The starting design is a nanobody that sits against a helix of the muscle M-line assembly protein unc-89, with its CDR3 reaching across to a neighbouring strand. All structures and outcomes here are computed, and none has been checked by experiment.

Target: MSRFQKAPAKPAVGKGAPEPAAKKEQGKGEAPVFDVCLPPKQEVVELSGVDFKVKIKGTQPIEVKWTFDGEPLDIDNNVNLEYEVDEDAGEYKLIITEASLDSDSGIYRCIAKNDYGEVFSECDLLLEEMPEHVKQALSEFNKK

Starting nanobody: EVQLVESGGGLVQAGGSLRLSCVASGIITDEMVMAWYRQPPGNERDWVATILGDILYYADSVKGRFTVSRDNAKNTLYLQMNSLEPEDTATYYCWDYQRNIWGQGTLVTVSS

Predicted structure:
């Protein structure tokens, strides 16, 4: 997929000059790009943690949203999700603390948008059953 | 972003001993399930040992010869391997279940 950069709009800015509203020079901004993308697939054992980490560059402000199987994720109201943001570094990390085999498998998408464009990166999360040695250890641990 | 780094692998004669270390870049605790796996040349990765607090489990093939342990103050998991046999030749991996992260592996070669 190629991205085309238009030549700069006609310069219109001068100090103290009247500004034509429709012909004001747009800044030379950049659409968001992923410096670090989500992996296309993650295979994770159930009830363990899952990280989705991206690094995004582009002209601020950049709006970042997450979806699961096409539906918006309500990160603030979901106790199983943690979200770490370092805006200065452009780093965003979504964490599922205990991934459930029957409800958390699916496609996670990070969508980044600014005034100059919109891009996304996505990961197919495949959950695997807990290995027997893990089941046995947790069962023994939880006995007393 | 926690990382696991294994070390201590090498060439050893049959009957010998080796101690592997797995250093985590983050905190490990007694509530975390950690394990050792191994991948013999040309084969799939096999489970070796598991530790959770004071609970220790071992694959039948290593029982009595291998001991897993943990030093939380050093963020380090250990595998003491005694009475090594050529069949123990493999790349050994450390695994953190909760974070679902693996180390890069350390090669152990046991010669006759």
């Amino acid at each position: 997929m190629s991205r085309f950069q238009k030549a700069p709009a006609k310069p219109a800015v001068g100090k103290g000059a009247p500004e034509p509203a429709a012909k004001k020079e747009q800044g030379k901004g950049e659409a968001p790009v992923f410096d670090v993308c989500l992996p296309p697939k993650q295979e994770v054992v159930e009830l363990s943690g899952v990280d989705f980490k991206v690094k995004i560059k582009g002209t601020q402000p950049i709006e970042v949203k997450w979806t699961f199987d096409g539906e918006p994720l309500d990160i603030d109201n979901n106790v199983n999700l943690e979200y770490e943001v370092d805006e200065d570094a452009g780093e965003y990390k979504l964490i599922i603390t205990e991934a459930s085999l029957d409800s958390d498998s699916g496609i996670y998408r990070c969508i980044a948008k600014n005034d100059y464009g919109e891009v996304f990166s996505e990961c197919d999360l495949l959950l695997e059953e807990m290995p027997e040695h893990v089941k046995q250890a947790l069962s023994e641990f939880n006995k007393k | 972003e926690v990382q696991l780094v294994e070390s201590g692998g090498g060439l050893v004669q049959a009957g010998g001993s080796l101690r592997l270390s797995c250093v985590a870049s983050g905190i490990i605790t007694d509530e975390m399930v950690m394990a050792w796996y191994r991948q013999p040349p040309g084969n799939e990765r096999d489970w070796v040992a598991t530790i959770l607090g004071d609970i220790l489990y071992y694959a039948d093939s290593v029982k009595g010869r291998f001991t897993v342990s943990r030093d939380n103050a050093k963020n380090t998991l250990y595998l003491q391997m005694n009475s090594l046999e050529p069949e123990d030749t493999a790349t050994y991996y450390c695994w953190d279940y909760q974070r679902n992260i693996w180390g890069q592996g350390t090669l152990v070669t046991v010669s006759s």

Numbering runs sequentially along each chain, without an antibody scheme. The binder's Tyr37, Trp47 and Thr50 hydrogen-bond to target His133 on the helix. Binder Glu31 and Val33 in CDR1, with Leu52, Ile55 and Tyr57 in CDR2, cover the helix as far as target Phe141. In CDR3, Trp95 and Tyr97 bridge the target's helical Val134 and strand residue Val45. This design is the first reference, and every edit is to the binder.

## Candidate 1: positions 31, 35, 97

With Glu31→Asp, Ala35→Gly and Tyr97→His, the modelled interface deteriorates. His97 keeps the hydrogen bond to the target's Glu46 backbone but loses Ser48 and Met130. Gly35 and binder Trp95 lose touch with target His133, while Asp31 still meets Phe141. Thinner packing is a plausible cause, though no edit is isolated.

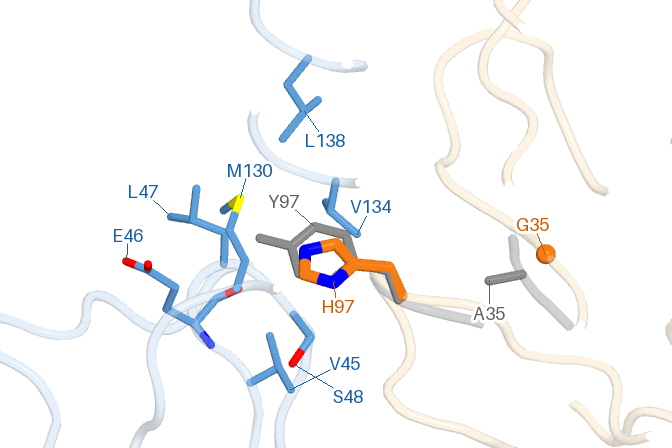
Tyr97→His and Ala35→Gly near target Val45, Met130 and Val134, with old side chains gray, new ones orange and target residues blue. Here and below, any dashes link polar atoms that lie close in one sampled model; the description keeps to bonds found in a majority of the models.

## Candidate 2: positions 35, 52, 99

Ala35→Ile, Leu52→Phe and Arg99→Tyr give a much poorer predicted binder, which cannot be placed reliably. Ala35 lay at the edge of target His133, so a branched side chain might crowd that site, but there are no new contacts to confirm it.

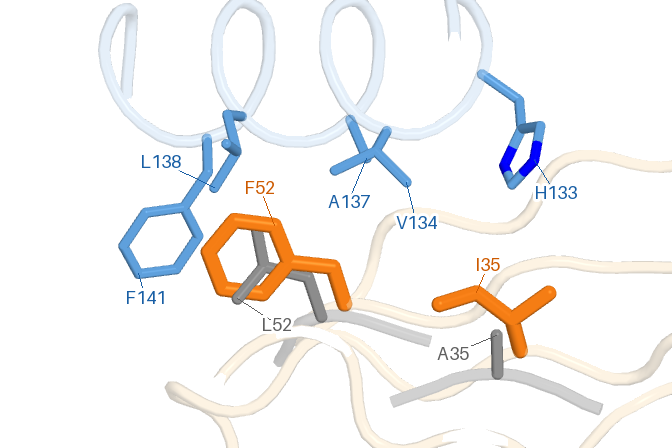
Leu52→Phe and Ala35→Ile with target His133, Leu138 and Phe141.

## Candidate 3: positions 57, 97

Tyr57→Phe and Tyr97→Phe leave the modelled interface essentially unchanged, and the reference stays. Hydrogen bonds to the target backbone at Gln136 and Glu46 disappear with the hydroxyls, yet Phe57 still lies on the helix and Phe97 against target Val45, Met130 and Val134. The hydroxyls appear dispensable.

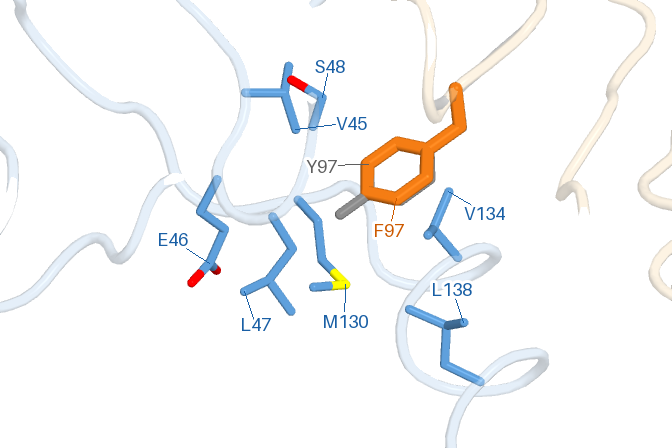
Tyr97→Phe near target Val45, Glu46 and Met130, with the old binder laid onto the new pose.

## Candidate 4: positions 52, 57

Predicted binding holds about level with Leu52→Phe and Tyr57→Arg, and neither is kept. Phe52 covers target Ala137, Leu138 and Phe141 as leucine did. Arg57 gives up target Ala137 but forms a salt bridge with Glu140, while binder Val33 loses target Leu138. Gains and losses may cancel.

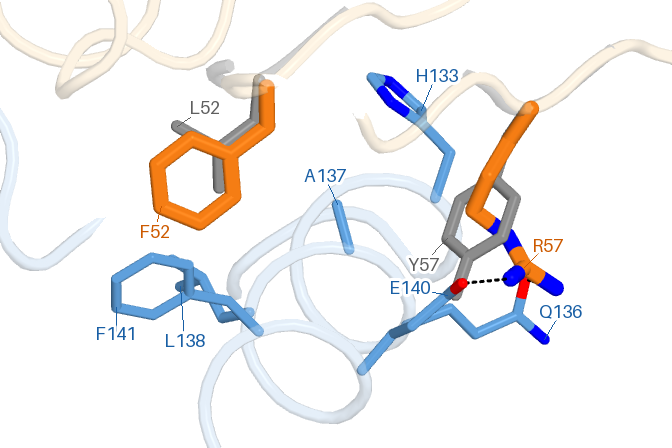
Tyr57→Arg and Leu52→Phe beside target Gln136, Glu140 and Phe141.

## Candidate 5: positions 30, 33

With Asp30→Lys and Val33→Leu, the modelled interface improves, and this becomes the reference. The partners are unchanged: Lys30 only grazes target Phe141, and Leu33 rests on target Val134 and Leu138. The longer leucine may fill that hydrophobic patch better, although the charge reversal could also contribute.

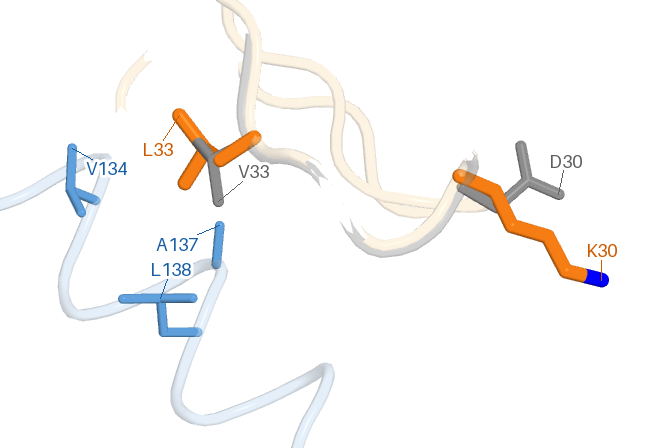
Val33→Leu and Asp30→Lys with target Val134, Ala137 and Leu138, the old binder laid onto the new pose.

## Candidate 6: positions 57, 97, 100

Tyr57→Asn, Tyr97→Phe and Asn100→Thr make a poorer predicted binder. In this reference Tyr57 hydrogen-bonds to target Gln136 and Glu140, whereas the short Asn57 hardly reaches the helix. Phe97 stays in its hydrophobic site and Thr100 on target Val44, but CDR3 loses its bonds to the target backbone at Glu46 and Gly49. Losses in either loop could be responsible.

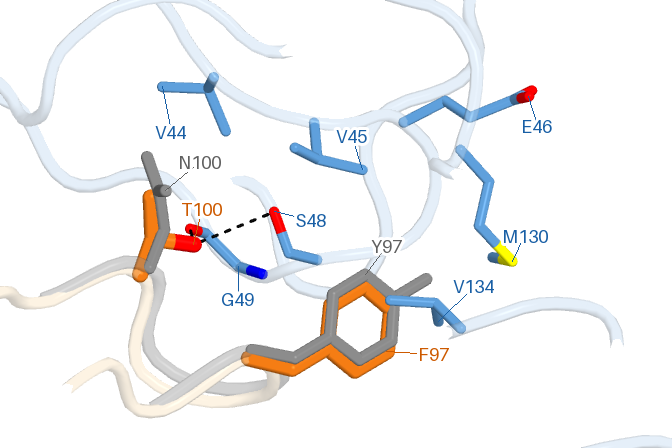
Tyr97→Phe and Asn100→Thr with target Val44, Val45, Gly49 and Val134.

## Candidate 7: positions 52, 57, 97

The modelled interface deteriorates sharply with Leu52→Arg, Tyr57→Met and Tyr97→Leu. No dependable pose emerges. Arginine brings charge to a position facing the target's nonpolar Ala137, Leu138 and Phe141, and aromatic rings disappear from both loops, so several penalties may add up.

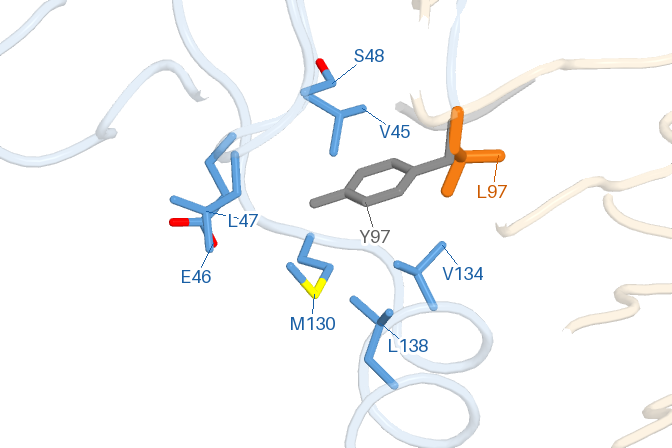
Tyr97→Leu near target Val45 and Val134, with the variant laid onto the earlier pose.

## Candidate 8: positions 35, 57, 97

Ala35→Ile, Tyr57→Arg and Tyr97→Gly yield a far poorer predicted binder, of uncertain placement. Glycine removes the ring that joined target Val45 to Val134 and Leu138. Since Arg57 was tolerated in candidate 4, suspicion falls on that missing ring and the bulkier Ile35.

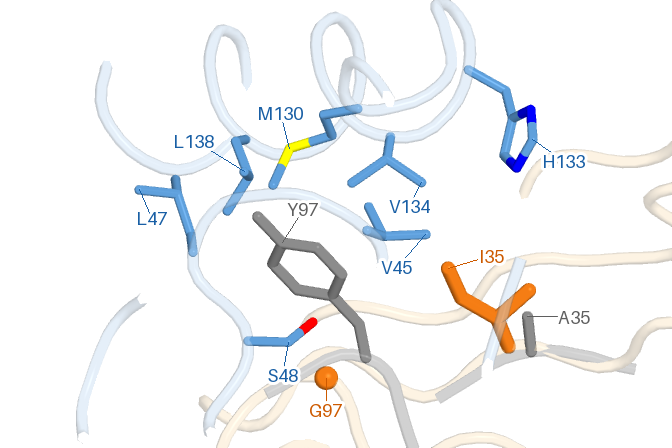
Tyr97→Gly and Ala35→Ile with target Val45, His133 and Val134.

## Candidate 9: positions 31, 50, 57

After Glu31→Tyr, Thr50→Lys and Tyr57→Phe, the modelled interface deteriorates severely, leaving no trustworthy contacts to read. Thr50 made a hydrogen bond to target His133 among aromatic neighbours. A long, charged lysine probably suits that site badly, though a contribution from Tyr31 cannot be excluded.

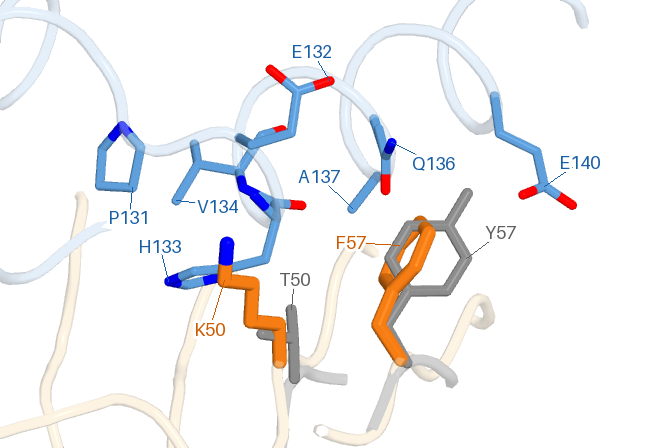
Tyr57→Phe and Thr50→Lys, superposed on the earlier pose, with target His133, Gln136 and Glu140.

## Candidate 10: positions 55, 97

The candidate carrying Ile55→Gly and Tyr97→Leu is a much poorer predicted binder. Gly55 gives up target Ala137, Glu140 and Phe141 and merely brushes Lys144. Leu97 still reaches target Val45 and Ser48, but no longer Val134 or Leu138. Both loops thus lose hold of the helix, which likely explains the drop.

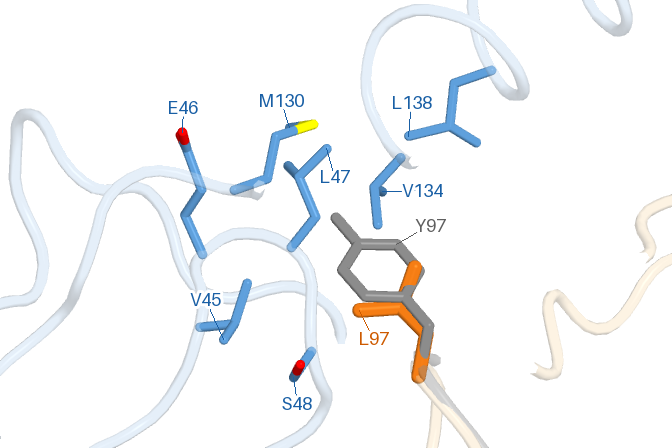
Tyr97→Leu among target Val45, Ser48, Val134 and Leu138.

## Candidate 11: positions 50, 52, 55

With Thr50→Arg, Leu52→Phe and Ile55→Leu, the modelled interface deteriorates greatly, and the pose is unresolved. Phe52 was accommodated in candidate 4 and Leu55 is a conservative change. That points to arginine, which replaces a small hydrogen-bonding partner of target His133 with a large cation.

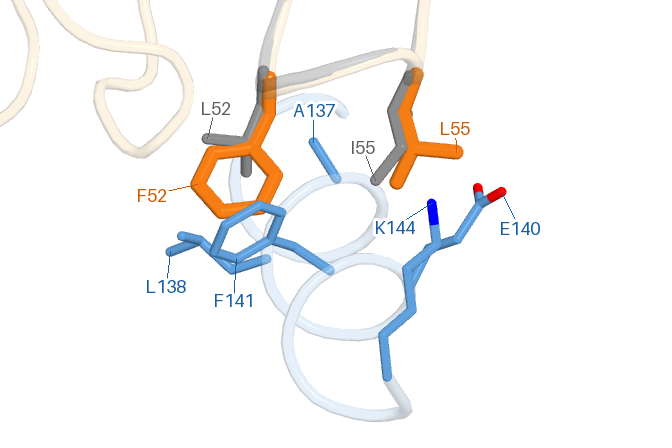
Ile55→Leu and Leu52→Phe, overlaid on the earlier pose, near target Ala137, Glu140 and Phe141.

## Candidate 12: positions 30, 52, 97

Lys30→Thr, Leu52→Asp and Tyr97→Gln produce a far poorer predicted binder with no settled position. Leu52 and Tyr97 both covered hydrophobic surface around target Leu138. Burying polar groups there would presumably cost hydration with little in return.

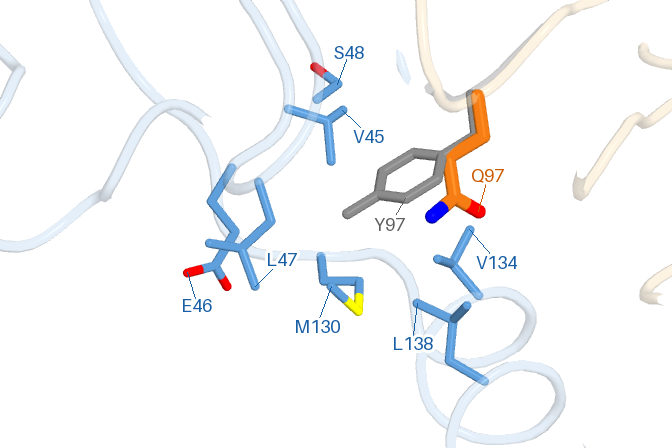
Tyr97→Gln, placed on the earlier pose, with target Val45, Val134 and Leu138.

## Candidate 13: positions 31, 50, 52

The modelled interface deteriorates steeply with Glu31→Asp, Thr50→Glu and Leu52→Pro. The docking is too uncertain to interpret. Glutamate may be too long for the site beside target His133, and proline could distort CDR2 while removing leucine's cover of the helix.

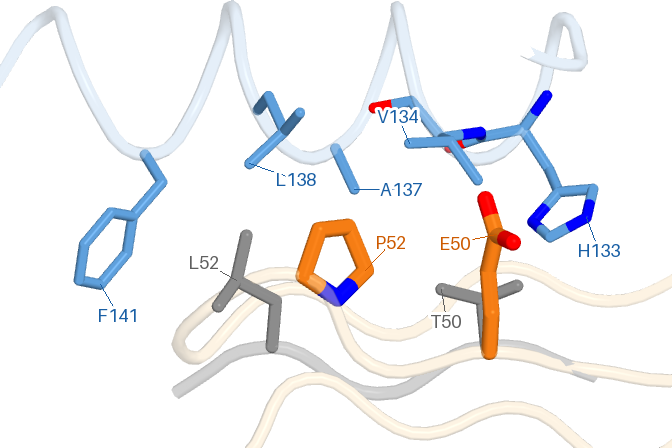
Leu52→Pro and Thr50→Glu, superposed on the earlier pose, beside target His133, Ala137 and Phe141.

## Candidate 14: positions 57, 95, 98

Tyr57→Met, Trp95→Val and Gln98→His result in a much poorer predicted binder, without a credible pose. In the reference, Trp95 touches target Phe4, Val45 and Val134, a span valine is unlikely to match. Gln98 bonds to target Gly49 through its backbone, so its side chain may matter less.

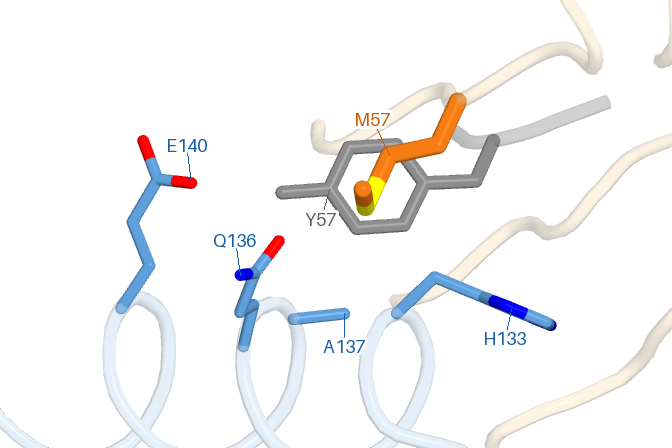
Tyr57→Met with target Gln136, Ala137 and Glu140.

## Candidate 15: positions 29, 97, 100

Thr29→Ile, Tyr97→Phe and Asn100→Thr give a better predicted binder, which becomes the reference. Thr100 keeps target Val44 and adds hydrogen bonds to the Val45 backbone and Ser48. Phe97 loses the bond to target Glu46 but gains Met130, and binder Arg99 forms a salt bridge with target Asp51. This closer fit along the strand seems to outweigh losses elsewhere, including binder Glu31's contact with target Phe141.

Ile29 has no lasting contact with the target. Candidate 6 had the same CDR3 edits without the new bonds, so their benefit appears to depend on the rest of the binder.

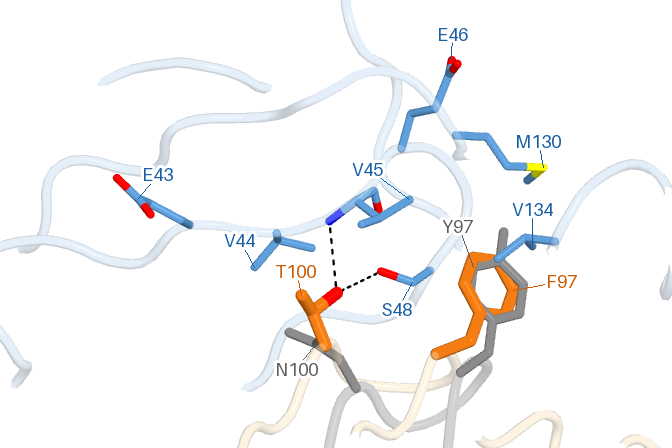
Tyr97→Phe and Asn100→Thr with target Val44, Val45, Ser48 and Met130.

## Candidate 16: positions 54, 57

With Asp54→Arg and Tyr57→Ala, the modelled interface deteriorates drastically, and no reliable arrangement is found. Asp54 lay just within reach of target Lys144, which might repel arginine. Alanine also removes the ring that rested on target Gln136 and Ala137, and the two effects cannot be separated.

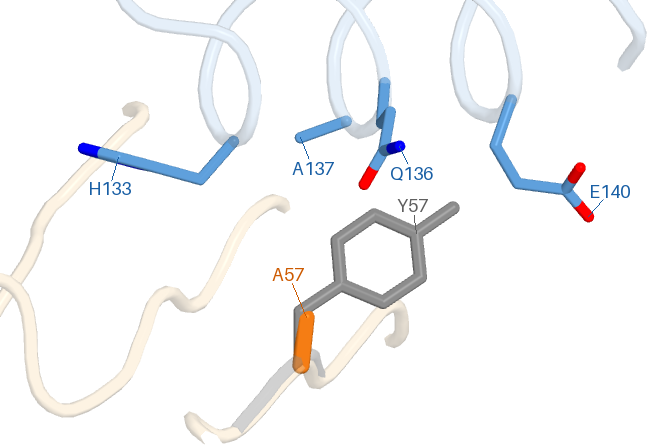
Tyr57→Ala, overlaid on the earlier pose, near target Gln136 and Ala137.

## Candidate 17: positions 57, 97, 100

A far poorer predicted binder follows from Tyr57→Phe, Phe97→Met and Thr100→Asn. Met97 retains only target Val134, and Asn100 exchanges threonine's contacts for a hydrogen bond to the target's Glu43 backbone. Phe57 remains seated on the helix, so the loosened CDR3 is the likelier cause.

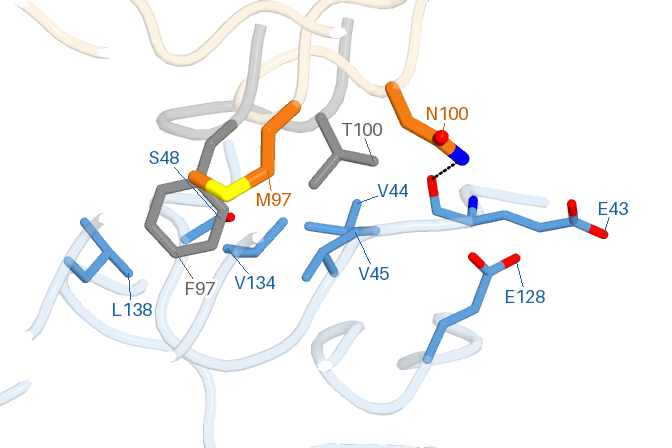
Phe97→Met and Thr100→Asn with target Glu43, Val45, Ser48 and Val134.

## Candidate 18: positions 55, 57, 98

The modelled interface improves with Ile55→Val, Tyr57→Asn and Gln98→Asp, and all are kept. Val55 holds target Glu140 and Phe141 and picks up Ala137, which Asn57 gives up while staying on Gln136. Asp98 preserves the backbone hydrogen bond to target Gly49. These small shifts do not clearly explain the gain.

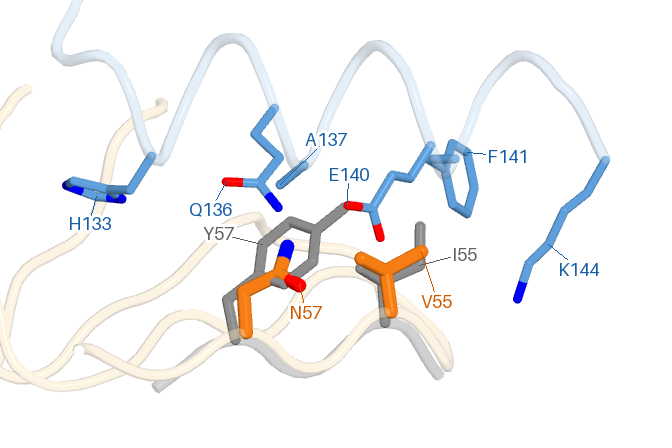
Ile55→Val and Tyr57→Asn beside target Gln136, Ala137, Glu140 and Phe141.

## The final design and what the target wants

Candidate 18 is the best overall, a far better predicted binder than the start, with a confidently modelled interface. It carries Asp30→Lys and Val33→Leu from candidate 5, Thr29→Ile, Tyr97→Phe and Asn100→Thr from candidate 15, and its own three edits.

Final nanobody: EVQLVESGGGLVQAGGSLRLSCVASGIIIKEMLMAWYRQPPGNERDWVATILGDVLNYADSVKGRFTVSRDNAKNTLYLQMNSLEPEDTATYYCWDFDRTIWGQGTLVTVSS

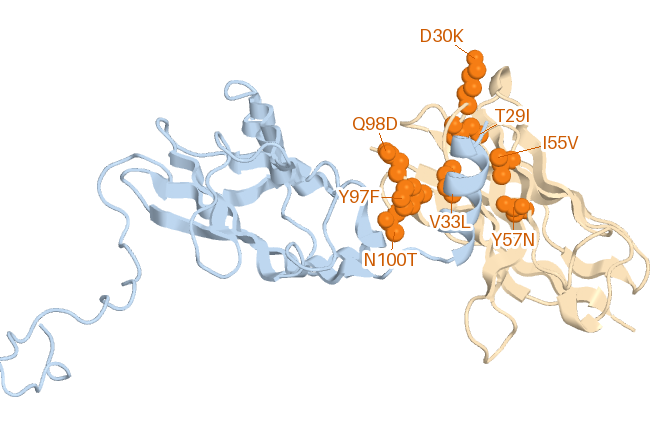
The final complex, with the target pale blue, the binder pale orange and side chains that differ from the start as orange spheres.

The predictions favor a binder that holds the helix and the strand together. On the helix, they favor hydrophobic side chains at binder positions 33, 52 and 55, covering target Val134, Ala137, Leu138 and Phe141. Around target His133, they favor the binder's aromatic Tyr37, Trp47 and Trp95, with a small hydrogen-bonding Thr50 and alanine at 35.

In CDR3, they favor phenylalanine or tyrosine at 97 to bridge target Val45 and Val134. Along the strand, the best design uses the backbone of residue 98 against target Gly49, Arg99 against target Asp51, and Thr100 against target Val45 and Ser48. Binder position 57 is more permissive, accepting tyrosine, phenylalanine, arginine or asparagine in the right setting.

The changes to avoid in the binder are long charged residues at 50, charge or proline at 52, isoleucine at 35, glycine at 55, and nonaromatic residues at 95 or 97. Each came with other edits, so these are patterns in predicted binding, and the share of any single residue remains an inference.